# Fitting a nanobody to the helices of FliS

The target was the flagellar secretion chaperone FliS from Alicyclobacillaceae. The site on its helices mixes nonpolar side chains with acidic and basic ones, so a binder must cover greasy surface while accommodating the charges beside it. All structures and binding outcomes here were computed, not measured.

Target sequence: MKGIQAYQQSSVQTSPSKLLLMLFDGFIRFCKQGQLMMKENRLDQANHWIVKAQNILVELMTTLNRKVAPELCENLYALYDFMYRHLVEANIKKDPSMIDDVIKLGTELRDTFQQASIQVAKEKSNK

Starting nanobody: EVQLVESGGGLVQAGGSLRLSCVASGISIKNNVLAWYRQPPGNERDWVATIVLSNTLYADSVKGRFTVSRDNAKNTLYLQMNSLEPEDTATYYCWDHKNRIWGQGTLVTVSS

Predicted complex (target, then binder):
């Protein structure tokens, strides 16, 4: 993933910054709930939470702004697609460690976009 | 003309090591999400390892034994396999998420 400056200079996601951060937070929370349900052998509930997390990934993929930084958008699409497929496999195998991988990546993404959002807010308030 | 070609498979005794290569042509693999999968005889294709962003991710069954790496100058993805076990016997494939292409595979047989 390119640095924070690339995200600040390109609106690669069309969602407003607050909504985008809420999507990442929700994604991470749904992954954690699915993982917990797996560890408790509540497999119908695990599937429910994993599907909700996957719906957020679909939203992220469909809101990529390909007119701005098309190579970055293709790389983000591939990353979201990997996370989606990884969740499919985790759900089939009932493997909570594969959900840890997705949580790590989702957290990294949220932190990156959060830093970009903070920097943009500071620039606007200084005007 | 875009393709991925795996090599380095073969027969090895349990406890041994092999290094697999996946050479890309027609595309650059720099910054791509790249993965190794394996298909044991008569079974489905299973995920092994992925290199993504600054991360390397591994299936639990191979953690500590396998290492994925990338050499951008050679446009090549590697899988170093140590402490091989008979259950590691499979055809190993590389996968590029960005271009959605598979290699043709390389067979690894681990004898007990």
């Amino acid at each position: 993933m390119k640095g924070i400056q690339a995200y600040q200079q390109s609106s690669v996601q069309t969602s407003p910054s607050k909504l985008l951060l809420m999507l990442f937070d929700g994604f991470i929370r749904f992954c954690k709930q699915g993982q917990l349900m797996m560890k408790e052998n509540r497999l119908d509930q695990a599937n429910h939470w994993i599907v909700k997390a996957q719906n957020i990934l679909v939203e992220l993929m469909t809101t990529l702004n390909r007119k701005v930084a098309p190579e970055l958008c293709e790389n983000l699409y591939a990353l979201y697609d990997f996370m989606y497929r990884h969740l499919v496999e985790a759900n089939i195998k009932k493997d909570p460690s594969m959900i840890d991988d997705v949580i790590k990546l989702g957290t990294e993404l949220r932190d990156t976009f959060q830093q970009a959002s903070i920097q943009v807010a500071k620039e606007k308030s200084n005007k | 003309e875009v393709q991925l070609v795996e090599s380095g498979g073969g027969l090895v005794q349990a406890g041994g090591s092999l290094r697999l290569s996946c050479v890309a042509s027609g595309i650059s693999i720099k910054n791509n999400v790249l993965a190794w999968y394996r298909q044991p005889p008569g079974n489905e294709r299973d995920w092994v390892a992925t290199i993504v962003l600054s991360n390397t991710l591994y299936a639990d069954s191979v953690k500590g034994r396998f290492t994925v790496s990338r050499d951008n100058a050679k446009n090549t993805l590697y899988l170093q396999m140590n402490s091989l076990e008979p259950e590691d016997t499979a055809t190993y494939y590389c996968w590029d998420h960005k271009n959605r292409i598979w290699g043709q595979g390389t067979l690894v047989t681990v004898s007990s």

Residues are numbered sequentially along each chain, not by an antibody scheme. Each design added one mutation to the running best, initially the starting nanobody.

## CDR1 and CDR2

Versus the running best, V33Y was predicted to bind far worse. The binder's Val33 in CDR1 had rested against the target's Ala78 and Phe82, whereas the tyrosine variant had no reliable placement. The large ring probably did not fit.

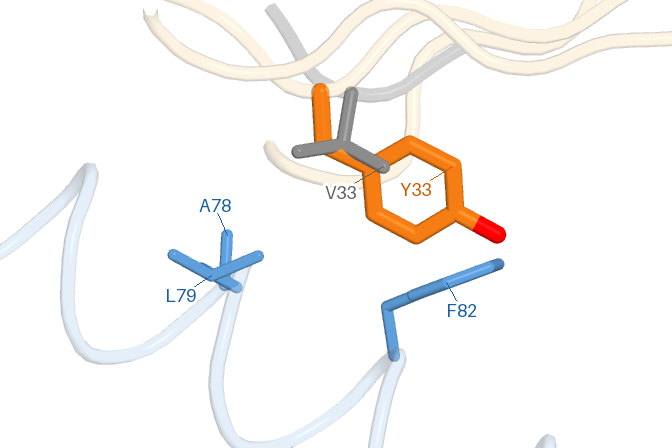
V33Y near the target's Ala78, Leu79 and Phe82, with the old side chain gray, the new one orange and target residues blue. Only one of the repeated predictions is pictured each time, with dashes for its possible hydrogen bonds; the text goes by what most predictions agree on, which may be fewer bonds.

With N55L, the modelled grip was far looser. The binder's Asn55 in CDR2 had hydrogen-bonded to the target's Lys104 and Glu108. Leucine can make neither bond, which may explain why no convincing complex emerged.

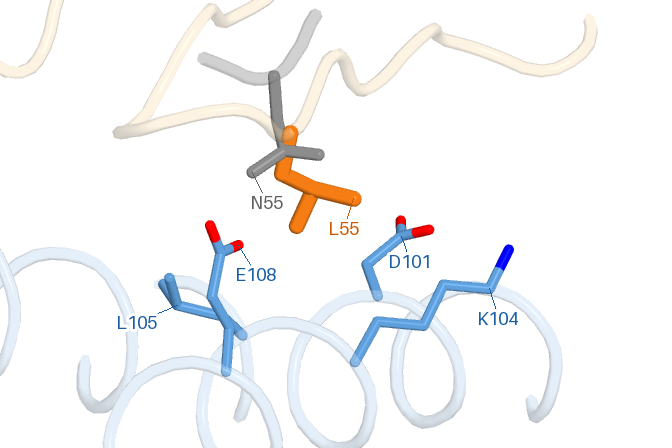
N55L near the target's Asp101, Lys104, Leu105 and Glu108.

N55D was predicted to be highly detrimental to binding, and left the pose uncertain. Aspartate keeps asparagine's shape but replaces its hydrogen-bond donor with a negative charge, which the target's Glu108 would likely repel.

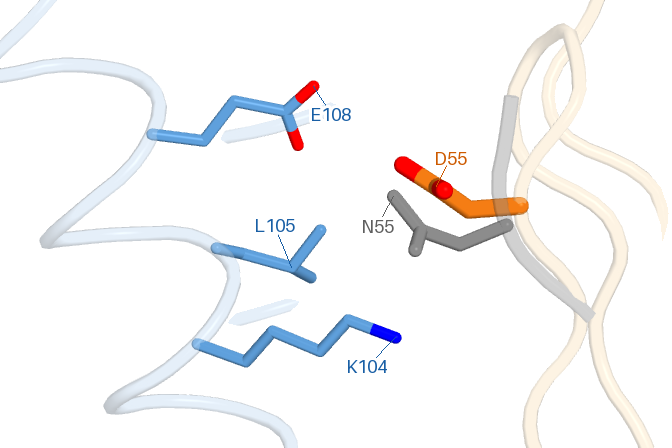
N55D laid onto the earlier pose, near the target's Lys104, Leu105 and Glu108.

Against the running best, L53T gave far weaker computed binding. The binder's Leu53 in CDR2 had touched the target's Met1 and Leu79. Threonine, shorter and more polar, gave no dependable pose, perhaps because it could not maintain that nonpolar contact.

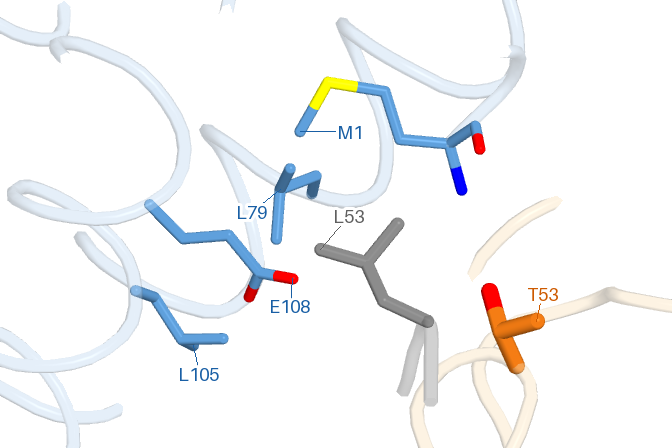
L53T laid onto the earlier pose, near the target's Met1, Leu79, Leu105 and Glu108.

Once N55K was made, the predicted grip tightened, and this design became the running best. A salt bridge to the target's Glu108 replaced asparagine's hydrogen bonds. Alongside the leucine and aspartate results, this suggested that position 55 needed a donor for Glu108, preferably a positive one.

Other contacts moved too. The binder's Trp47, Trp95 and His97 gained packing on the target's Glu89, Arg85 and Ala78, respectively. Its Val52 left the target's Leu105, and its Asp60 lost a hydrogen bond to the target's Ser97.

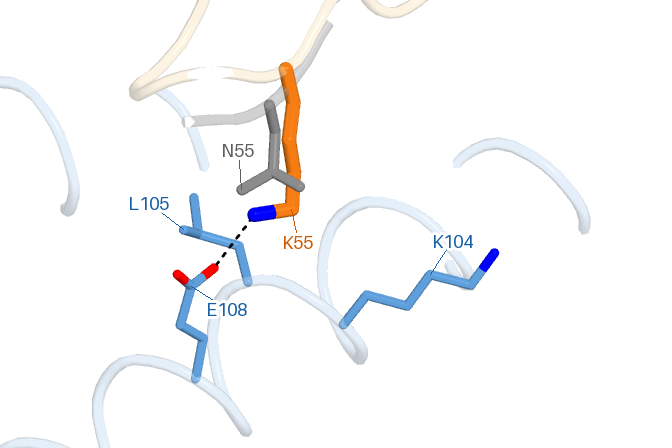
N55K near the target's Lys104, Leu105 and Glu108.

## CDR3

K98D was predicted to harm binding severely. The binder's Lys98 had lain against the target's Glu74 and hydrogen-bonded to its Asn75. The aspartate variant could not be placed with confidence, plausibly because it brought a negative charge to an acidic patch.

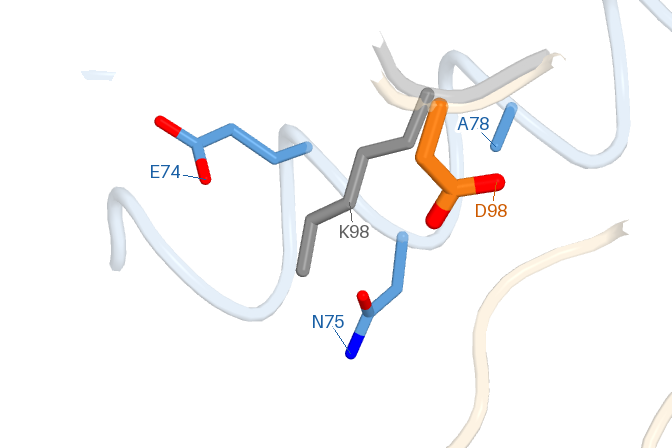
K98D laid onto the earlier pose, near the target's Glu74, Asn75 and Ala78.

Versus the running best, R100K bound worse in the model. The binder's Arg100 had formed a salt bridge with the target's Asp81 and a hydrogen bond with Tyr77, while lying near the like-charged Arg85. Lysine kept the bridge and avoided Arg85, but merely packed against Tyr77. Arginine's extra hydrogen bond apparently outweighed the repulsion.

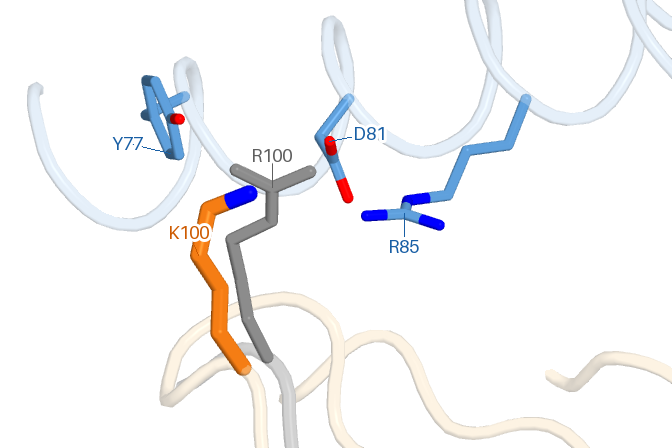
R100K near the target's Tyr77, Asp81 and Arg85.

With H97Q, the expected grip was far tighter, making this the running best. The binder's His97 had packed on the target's Ala78, Phe82 and Arg85 and hydrogen-bonded to Asp81. Glutamine kept the latter three contacts and hydrogen-bonded to the Ala78 backbone, perhaps helped by its flexibility.

Elsewhere, the binder's Lys98 gained a salt bridge to the target's Glu74, and its Asp60 regained the bond to Ser97. Its Asp46 and Asp60 also escaped like-charge encounters with the target's Glu89 and Asp95, so the benefit may have been spread across the interface.

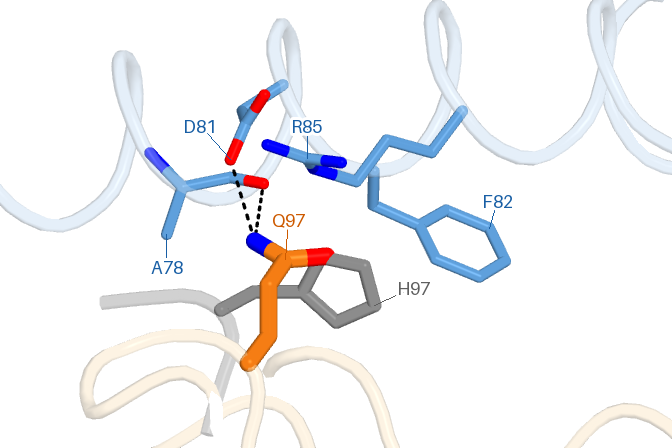
H97Q near the target's Ala78, Asp81, Phe82 and Arg85.

## Around the target's N-terminus, Phe82 and Leu105

S54R was predicted to be strongly detrimental to binding. The binder's Ser54 in CDR2 had only grazed the target's Met1 and Lys2, yet arginine left no trustworthy pose. Bulk or positive charge may have interfered, but such faint contacts explained little.

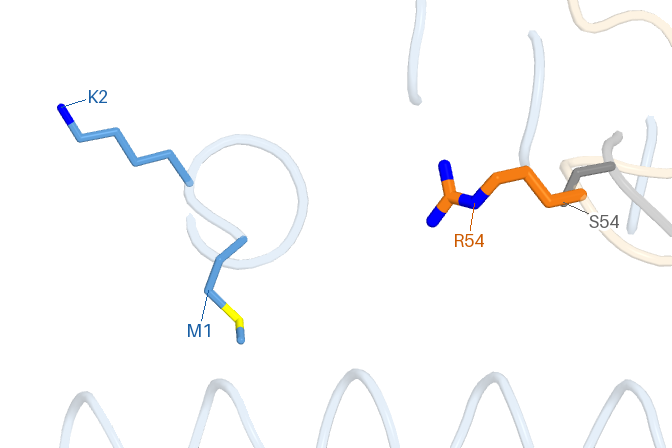
S54R near the target's Met1 and Lys2.

Relative to the running best, V33I was computed to bind far worse. Isoleucine adds just one carbon to the valine that met the target's Ala78 and Phe82, yet the pose became uncertain, suggesting very little spare room.

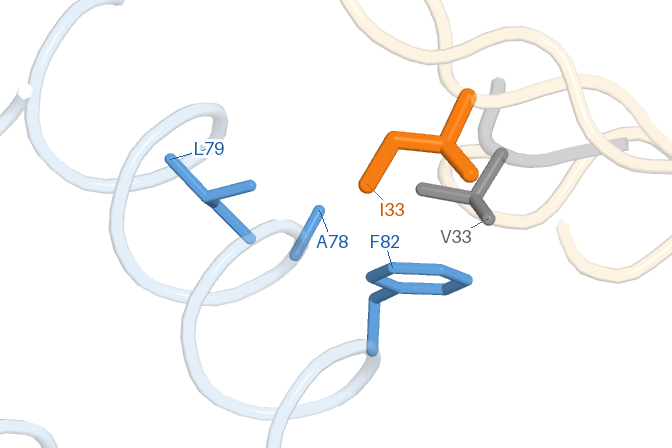
V33I near the target's Ala78, Leu79 and Phe82.

Once V33L was made, the modelled grip loosened greatly, again without a reliable complex. Leucine branches differently from isoleucine but is equally large. Together with tyrosine, these variants pointed to size as the limit beside the target's Ala78 and Phe82.

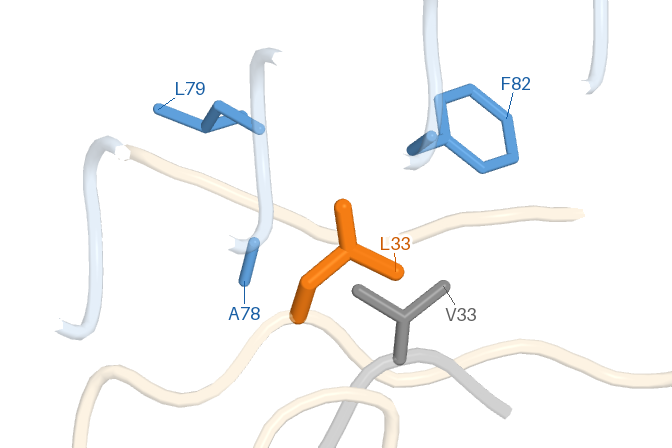
V33L near the target's Ala78, Leu79 and Phe82.

V52A was predicted to benefit binding and was carried forward as the running best. The binder's Val52 in CDR2 had by now been resting on the target's Phe82; alanine met Leu105 instead, and the pose shifted. The binder's Val33 moved from the target's Ala78 to Leu79, and its Leu53 left Asn75 and gained Leu105 and Glu108. A salt bridge from the binder's Asp46 to the target's Lys93 was lost. The smaller side chain may have let CDR2 settle more snugly against the helix.

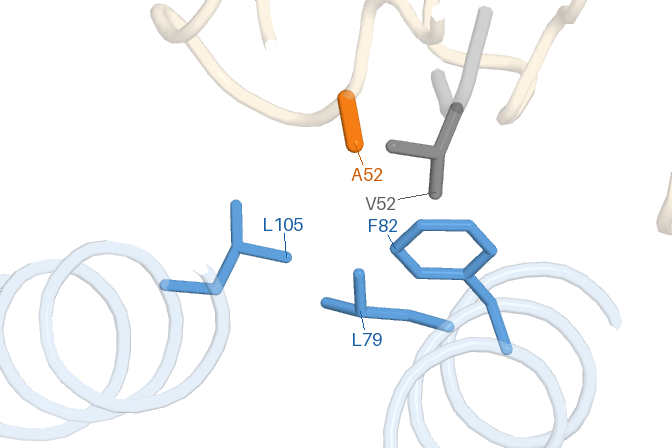
V52A near the target's Leu79, Phe82 and Leu105.

Versus the running best, Q97Y was predicted to bind about equally well, and was not kept. In the shifted pose, the binder's Gln97 had touched the target's Ala78 and Phe82 and hydrogen-bonded to Asp81. Tyrosine retained only the Phe82 contact, while the binder's Leu53 picked up the target's Met1. Aromatic packing may have compensated, and the Asp81 bond seemed dispensable.

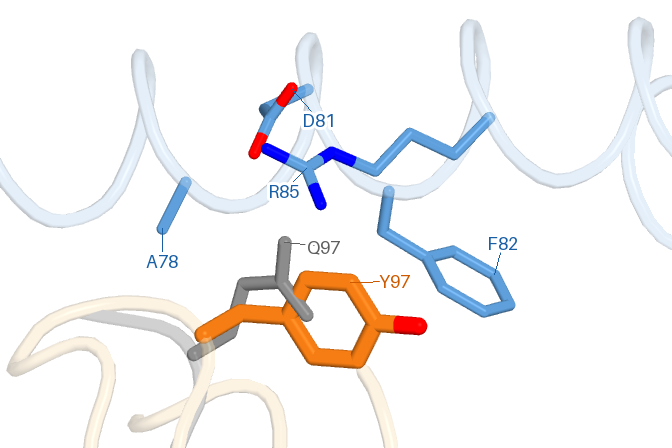
Q97Y near the target's Ala78, Asp81, Phe82 and Arg85.

## CDR2 along the target's helices

With L53P, the computed grip was far looser. The binder's Leu53 now lay against the target's Leu79, Leu105, Glu108 and Leu109. Proline gave no credible pose, probably because it lacks leucine's reach and constrains the loop backbone.

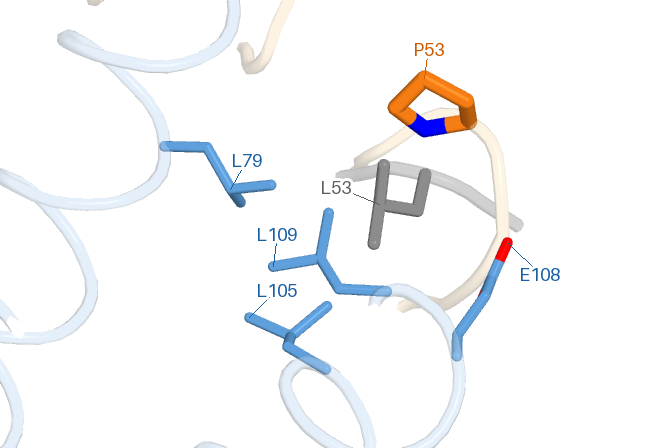
L53P laid onto the earlier pose, near the target's Leu79, Leu105, Glu108 and Leu109.

S54K was predicted to impair binding greatly. Since the shift, the binder's Ser54 had hydrogen-bonded to the target's Glu108 through both backbone and side chain. Lysine scarcely reached that residue despite its complementary charge. As with arginine, a long side chain seemed ill suited to this position.

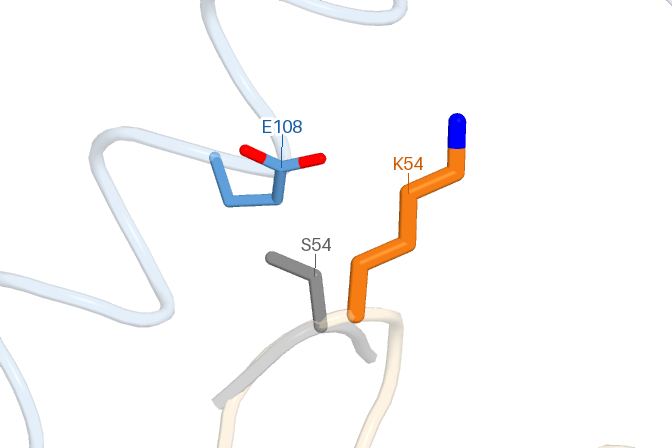
S54K near the target's Glu108.

Compared with the running best, S54P bound far worse in the prediction and had no well-defined pose. Proline lacks both serine's hydroxyl and its backbone NH, so it presumably lost both bonds to the target's Glu108.

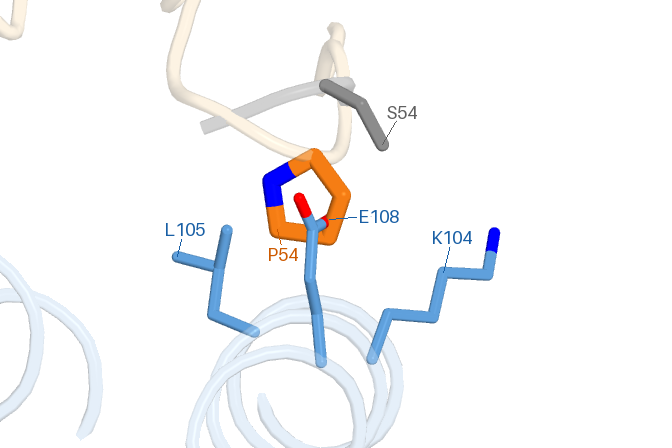
S54P laid onto the earlier pose, near the target's Lys104, Leu105 and Glu108.

Once L53V was made, the expected grip weakened sharply and the placement became unreliable. Valine is nonpolar but, like threonine and proline, shorter than leucine. Spanning the target's Leu79, Leu105 and Leu109 appeared to require length as well as greasiness.

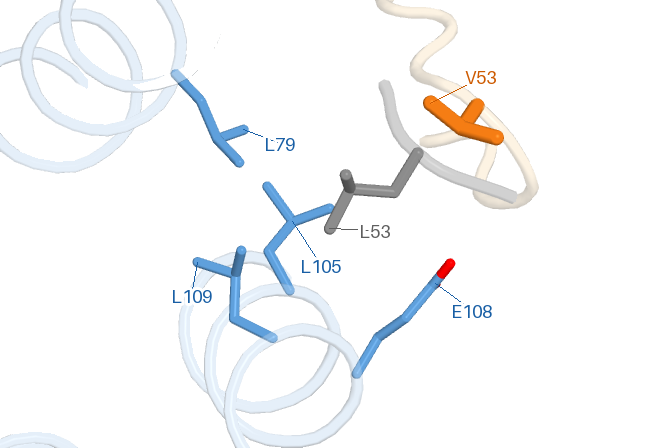
L53V laid onto the earlier pose, near the target's Leu79, Leu105, Glu108 and Leu109.

T50V was predicted to be very detrimental to binding. The binder's Thr50 in CDR2 had rested on the target's Phe82, and the similarly shaped valine yielded no convincing complex. The hydroxyl may have supported the binder's own structure; the interface contacts did not explain the loss.

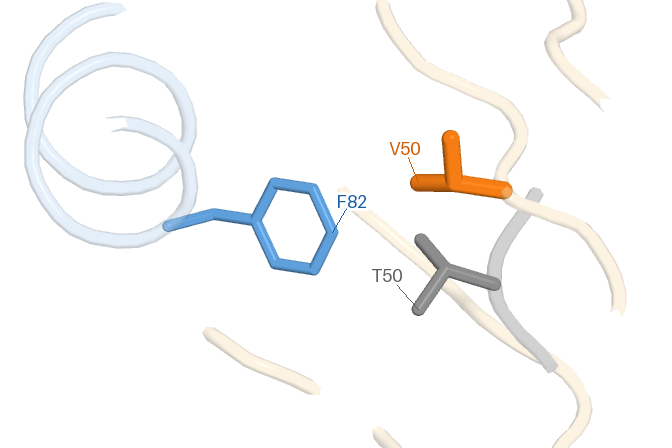
T50V near the target's Phe82.

## What this target wants from a binder

The best design overall carried V52A, N55K and H97Q. It had a confidently modelled interface and was predicted to bind far better than the starting nanobody.

Final nanobody: EVQLVESGGGLVQAGGSLRLSCVASGISIKNNVLAWYRQPPGNERDWVATIALSKTLYADSVKGRFTVSRDNAKNTLYLQMNSLEPEDTATYYCWDQKNRIWGQGTLVTVSS

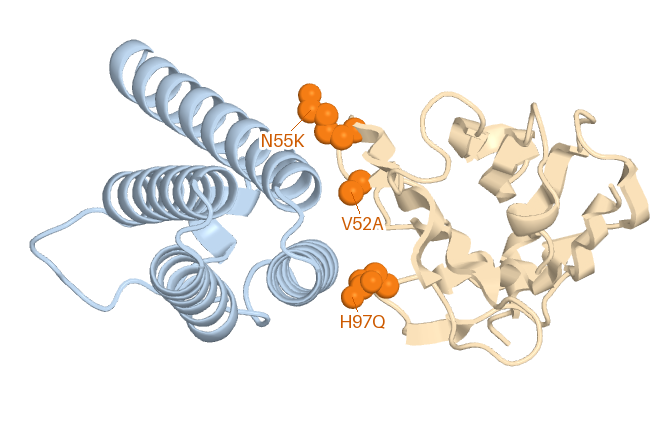
The final complex, with the target pale blue, the binder pale orange and the side chains that differ from the start as orange spheres.

The predictions favored closely fitted packing on the target's Leu79, Phe82 and Leu105. On the binder, that meant a compact valine at 33, threonine at 50, a small alanine at 52 and leucine's full reach at 53. Glutamine at 97 suited the edge of Phe82, and tyrosine did about as well. The binder's Leu57 also covered Phe82 and Leu105, and its framework Trp47 met the target's His86 and Met98, though neither was varied.

Around that core, the predictions favored donors and positive charges facing the target's acids. The binder's Ser54 and Lys55 held Glu108, while its Lys98 bridged to Glu71 and hydrogen-bonded to Asn75. Arginine was preferred to lysine at 100, although that position was not among the final contacts.

The predictions argued against enlarging the binder's residue 33, shortening 53, removing the hydroxyl at 50, placing proline or a long basic side chain at 54, using leucine at 55, or putting negative charge at 55 or 98.